The target was a DUF6894 family protein from Devosia nitrariae, or possibly one domain of it, with this sequence: MPHYFFDVENGSAFRDYVGRDLASLQAAKREADEALSAAVKNDLSRDTRRDIAINVRDEASIVVLRVALSYSATPPLPQG

The site spanned a helical stretch of the target from E31 to D43, strand residues including F6, V8 and I52, and loop residues between N10 and D21.The starting design was a 65-residue minibinder: HSAISAADYGMALESQNFQVRKLRERIEEKRESGEEVSESELRQLERAKKYAEILEKEYLEALAQ

Predicted starting complex, target first:
């Protein structure tokens, strides 16, 4: 069963040393999307611009998928 | 120097806690279905929990500075 690592980036890099066995790249993408959501939870409390990414690596250390989110808080436009 | 911020440790901790939860859920599903849990899966969960404890310690230390 393929083994994938889920590295997290947000200015600093955090390498996944454990990884997980997943049946396919499609499964790895679903897991990466969920991991991105978990990483963003802590960061959104800052109300600032953020670029956060999950890099999925295989056992050869090749990044086979990258999912990323760019967040910014923009003041509301005046109404009236 | 290359100090890692509390926010970076917090992000890493949340990501690792997510991995621990997914590993634990997989193991529980197997036990409920009567499927055997491999030693490799148990070792993966143990390693993931230990690393999450290390990250939590680093996070709390970073907050205290």
């Amino acid at each position: 069963m393929p083994h994938y690592f889920f590295d997290v980036e947000n200015g600093s890099a955090f390498r996944d040393y454990v990884g997980r066995d997943l049946a396919s790249l499609q499964a790895a993408k679903r897991e990466a999307d969920e991991a991105l959501s978990a990483a963003v939870k802590n960061d959104l409390s800052r109300d600032t611009r953020r670029d956060i990414a999950i890099n999925v690596r295989d056992e050869a250390s090749i990044v086979v998928l990258r999912v990323a989110l760019s967040y910014s808080a923009t003041p509301p436009l005046p109404q009236g | 120097h290359s100090a890692i911020s509390a926010a970076d440790y917090g992000m890493a901790l949340e990501s690792q806690n997510f991995q621990v939860r997914k590993l634990r859920e997989r193991i529980e599903e197997k036990r409920e279905s009567g499927e055997e849990v491999s030693e490799s899966e148990l070792r993966q969960l143990e390693r993931a929990k230990k690393y999450a404890e290390i990250l939590e310690k680093e996070y709390l230390e970073a907050l205290a500075q």

Every structure and binding outcome described here was computed, not measured in an experiment. Each mutant was built on, and compared with, the best design up to that point, called the template.

E14->L/F18->I was a predicted loss for binding. These swaps in the binder's first helix replaced an acid and an aromatic ring with aliphatic side chains. Neither template nor mutant could be placed reliably on the target, so contacts could not explain the result.

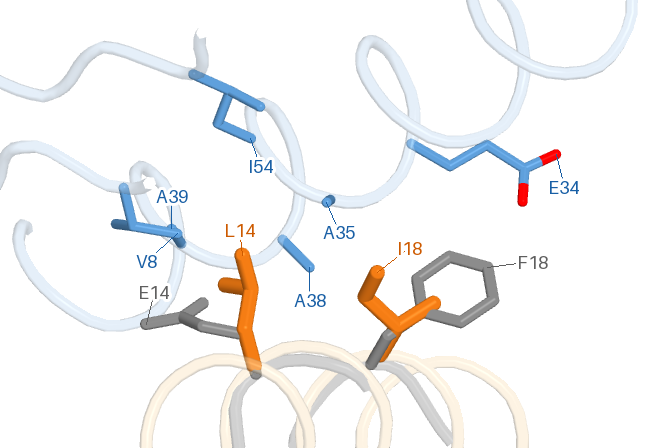
Binder swaps E14->L/F18->I near target V8, A35 and A38, with the old binder laid onto the new pose, old side chains in gray, new ones in orange and target residues in blue. Each close-up shows one of several predicted models, with close polar atoms joined by dashes; the discussion ignores those that don't recur across predictions.

With L55->D, the modelled association with the target seemed to deteriorate. A hydrophobic side chain in the binder's second helix became a short, charged one, and the binding mode stayed uncertain.

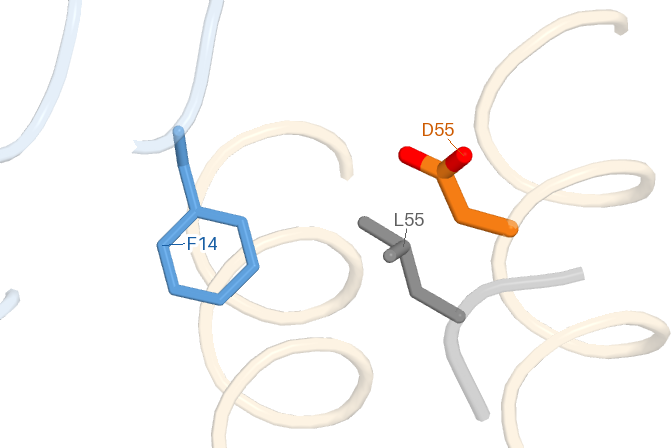
Binder swap L55->D, shown with target F14.

A7->N/A12->S/Q16->N/Q19->I was likely a setback for predicted binding. The first helix traded two alanines for polar residues, had one amide shortened and lost another to isoleucine. There was no dependable pose, and no single swap could be blamed.

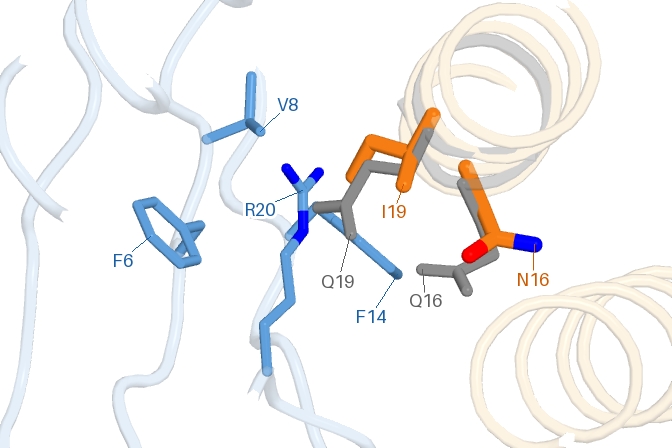
Binder swaps Q16->N/Q19->I near target F6, V8, F14 and R20, with the old binder laid onto the new pose.

A7->V/M11->A/E14->F/F18->V left computed affinity diminished versus the template. Redistributing hydrophobic bulk along the first helix gave no settled interface to interpret.

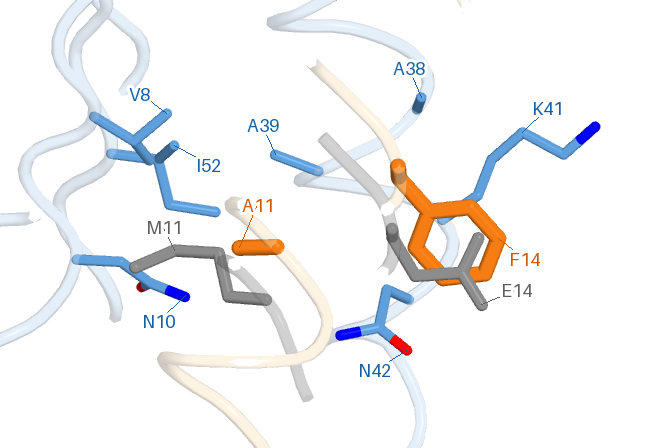
Binder swaps M11->A/E14->F, shown with target N10, A38, N42 and I52.

L55->V was a loss for modelled binding. Valine kept this second-helix position hydrophobic, but it is smaller than leucine and less suited to helices. Aspartate is also a poor helix former, which might link the two results here, though no reliable contacts supported that guess.

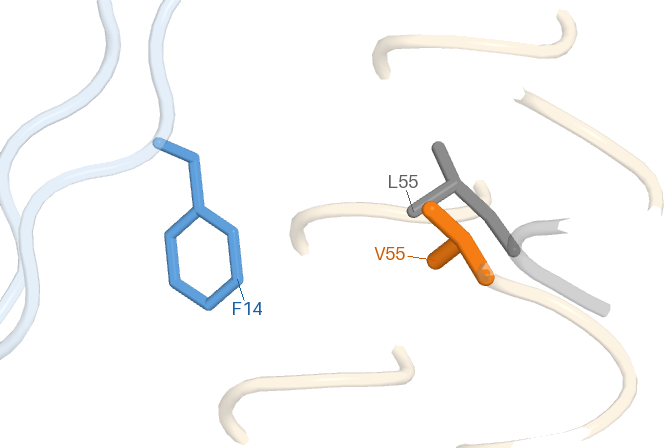
Binder swap L55->V, shown with target F14.

With Q44->H, the predicted association seemed to weaken. An amide in the second helix became an imidazole ring, and the binder's placement remained too doubtful to suggest a cause. The starting design was still the template.

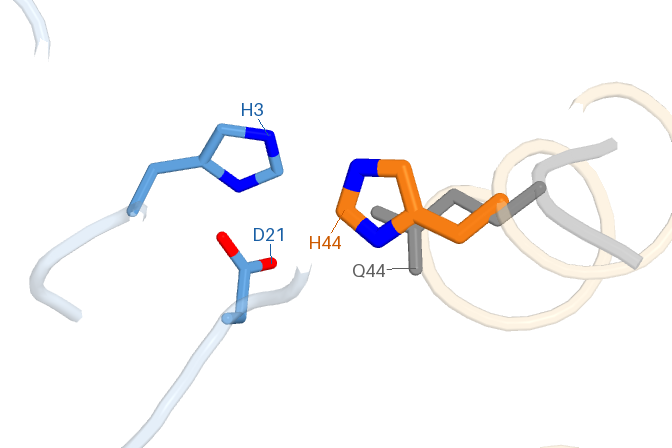
Binder swap Q44->H, shown with target H3 and D21.

M11->I was likely a large improvement in predicted binding. The binder now took a well-defined pose, with I11 on its first helix nestled against target N10, D43 and I52. Isoleucine is more compact and less flexible than methionine, and plausibly fitted this meeting point of loop, helix and strand better. This mutant became the template.

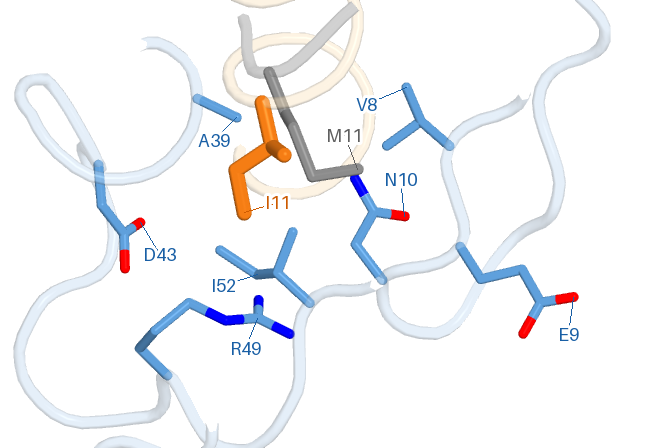
Binder swap M11->I among target V8, N10, D43 and I52.

After E14->P/Q44->D, computed affinity fell far below the template's. Binder E14 had lain against target N42 and hydrogen-bonded to it, while binder Q44 had rested on target V18. The mutant no longer docked convincingly. Proline lacks the backbone hydrogen that a helix uses for bonding, making it the natural suspect, but the aspartate was not tested separately.

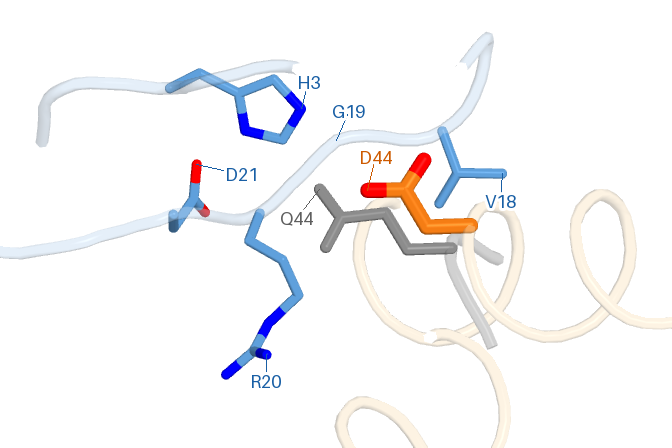
Binder swap Q44->D, shown with target H3, V18 and D21.

F18->R/K22->P/R47->M/L55->F was a large loss for predicted binding. In the template's first helix, F18 had covered target E34, A35 and A38, and K22 had touched target R20 while forming salt bridges to E31 and E34. In its second helix, R47 had met target V18 and hydrogen-bonded to the backbone of Y17, and L55 had leaned on target F14. No trustworthy pose survived, perhaps because a helical proline arrived together with the loss of a ring and its neighboring charge pairs.

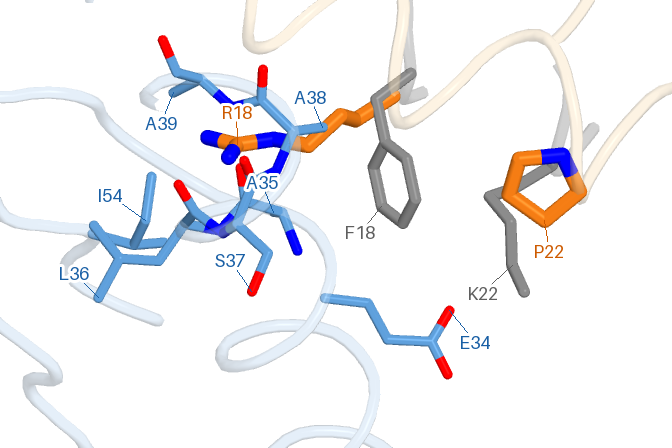
Binder swaps F18->R/K22->P near target E34, A35 and A38, with the mutant laid onto the earlier design's pose.

With E14->T/S15->I, the modelled association seemed to improve. Binder T14 kept the hydrogen bond to target N42 and added contact with A38. Binder S15 had only grazed target V8 and I54, whereas I15 settled against V8, A35 and A39. Small nonpolar residues leave room for a larger hydrophobic partner, which may explain the gain, although the swaps were not separated. Both entered the template.

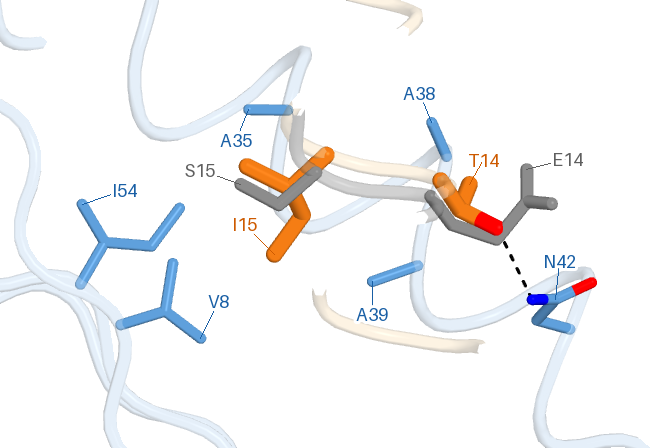
Binder swaps E14->T/S15->I among target V8, A35, A38, A39 and N42.

Q44->E/R47->F was likely a setback for computed affinity. Binder E44 still touched target V18, as the glutamine had. Binder F47, however, could not replace arginine's hydrogen bond to the backbone of target Y17 and scarcely reached V18, so it seemed the likelier cause.

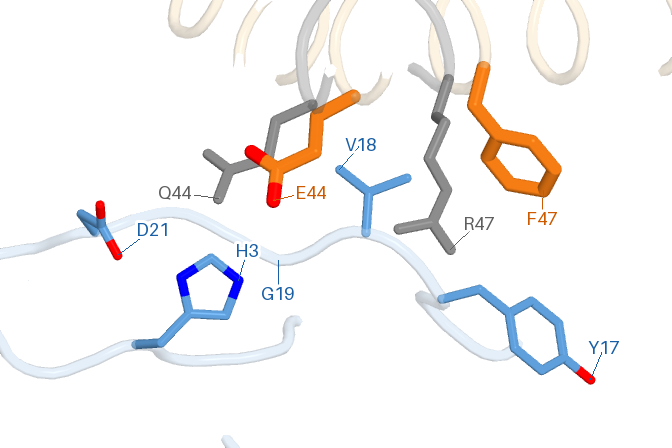
Binder swaps Q44->E/R47->F near target Y17, V18 and D21.

A7->Q/D8->F/A12->I/F18->A left predicted affinity greatly diminished. Binder Q7 gained hydrogen bonds to target D43 and D47 where alanine had made no lasting contact, and binder I12 stayed on target F14. Binder F8 spread across target V8 and the nearby loop but gave up aspartate's hydrogen bonds to N10 and S12. Binder A18 lost the ring's hold on target E34 and A35. The pose also shifted, parting binder I4, Y9 and I11 from target S12, F14 and N10, respectively. The new contacts apparently could not repay those surrendered.

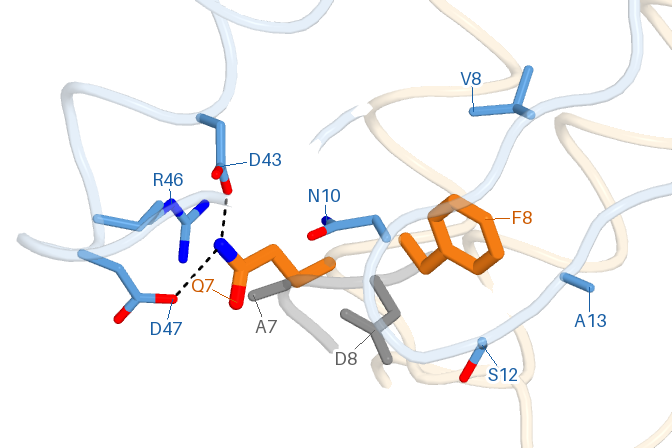
Binder swaps A7->Q/D8->F near target N10, S12, D43 and D47.

L23->H was a large gain for predicted binding. Leucine, on the binder's first helix, had simply rested against target R20. Histidine kept that contact and hydrogen-bonded to the backbone of target G19, suggesting that this loop suited a side chain able both to pack and to bond. Elsewhere, binder F18 reached target E31, while binder Q19 lost a hydrogen bond to target R20 and binder K22 lost its salt bridge to target E31. The swap was carried forward.

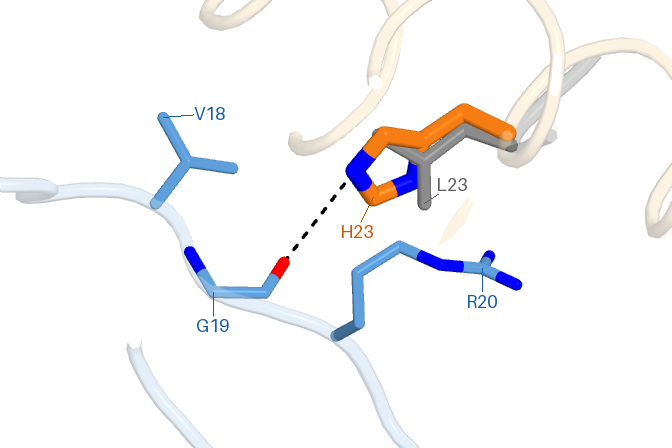
Binder swap L23->H beside target V18, G19 and R20.

With R47->M, the computed association seemed to hold. Methionine lost the hydrogen bond to the backbone of target Y17 but remained against V18. Set beside the earlier phenylalanine, this hinted that a flexible chain reaching V18 mattered more than the bond. The template kept R47.

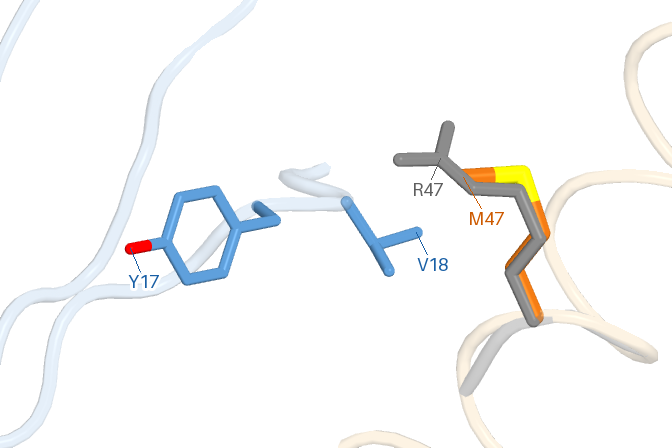
Binder swap R47->M beside target Y17 and V18.

K22->Y was likely a severe setback for modelled binding. Tyrosine still met target R20 and found a hydrogen bond to the backbone of D21, but lysine's salt bridge to E34 and contact with E31 were gone. Binder D8 and F18 also left target G11 and E31, respectively, although binder I11 gained target D43 and binder Q19 gained target R20. A positive charge beside the target's acidic helix was probably hard to replace.

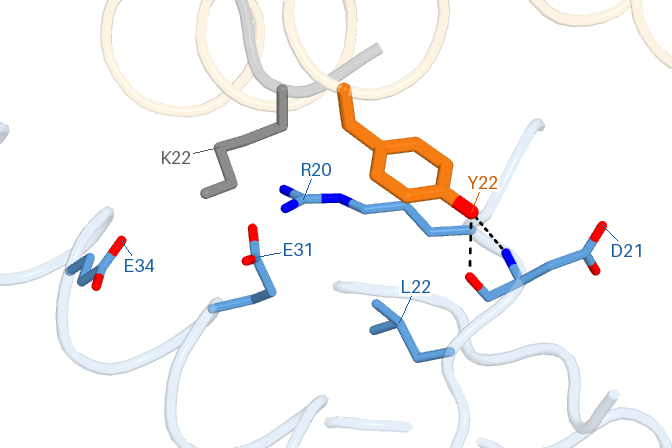
Binder swap K22->Y among target R20, D21, E31 and E34.

I4->P/Q19->M/R26->T/L55->Y raised predicted affinity over the template's. P4, in a binder loop, kept contact with target S12 and added F14. On the first helix, M19 lay against target F6, which glutamine had merely brushed, and T26 turned a glancing contact with target R20 into a hydrogen bond. Binder Y55 stayed on target F14. Meanwhile, binder Y51 gained target Y17 and V18, and binder D8 stopped packing against target N10. Covering an aromatic ring and removing an arginine near another arginine could both have helped, but neither was isolated. All four swaps joined the template.

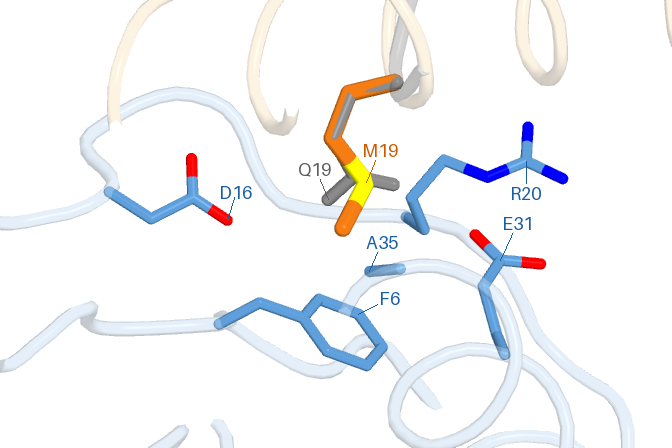
Binder swap Q19->M near target F6, D16, R20 and E31.

P4->G/I11->R was a loss for computed binding. Glycine gave up proline's contacts with target S12 and F14. Binder I11 had sat among target N10, D43, R50 and I52; arginine still touched D43 and I52, formed a salt bridge to D43, and hydrogen-bonded to S45 and the backbone of N10. Binder D8 lost its salt bridge to target R50. The added polar bonds may not have offset a floppier loop and the cost of partly burying a charge, and neither swap was kept.

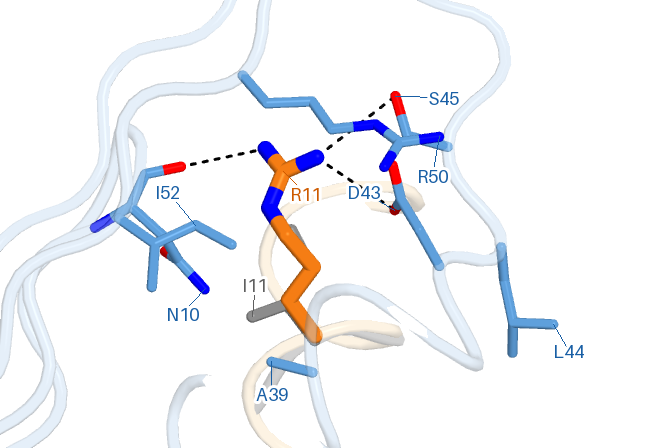
Binder swap I11->R among target N10, D43, S45, R50 and I52.

The best design overall carried I4->P/M11->I/E14->T/S15->I/Q19->M/L23->H/R26->T/L55->Y. It had a confidently modelled interface and was predicted to bind far better than the start.

Its sequence was: HSAPSAADYGIALTIQNFMVRKHRETIEEKRESGEEVSESELRQLERAKKYAEIYEKEYLEALAQ

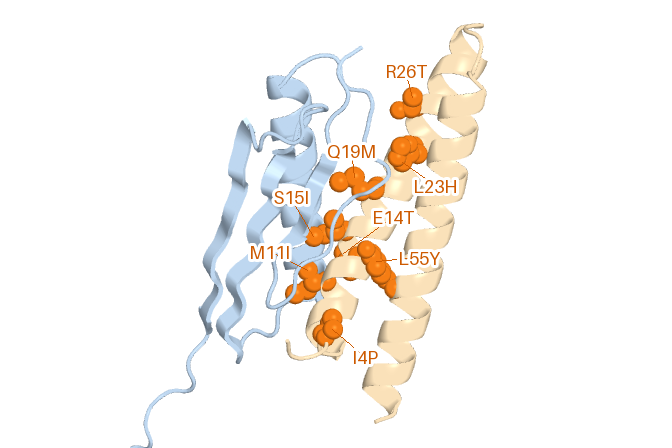
The whole final complex, with the target in pale blue, the binder in pale orange and side chains that differ from the start as orange spheres.

The predictions favored a binder whose first helix presented a hydrophobic stripe: I11 against target I52 and its neighbors, I15 against target V8, A35 and A39, F18 across target E31, E34 and A35, and M19 on target F6. Polar side chains bordered it. At one end, binder D8 bonded to target N10, S12 and R50, and binder T14, in the final model, to target D43. At the other, positively charged binder K22 paired with target E34, while binder H23 and T26 hydrogen-bonded to the target's G19 backbone and R20, respectively. Single swaps gave the firmest support to binder I11, K22 and H23; the other roles were inferred from contacts and grouped swaps.

Around that core, the models favored covering target F14 with the nonpolar surfaces of binder P4, Y9, A12 and Y55, and target V18 with the long or aromatic side chains of binder Q44, R47 and Y51. They disfavored replacing the binder's K22 with an aromatic residue, along with mutants that put proline inside the first helix, removed the F18 ring, or traded the compact I11 for a charge, even when new hydrogen bonds appeared in exchange.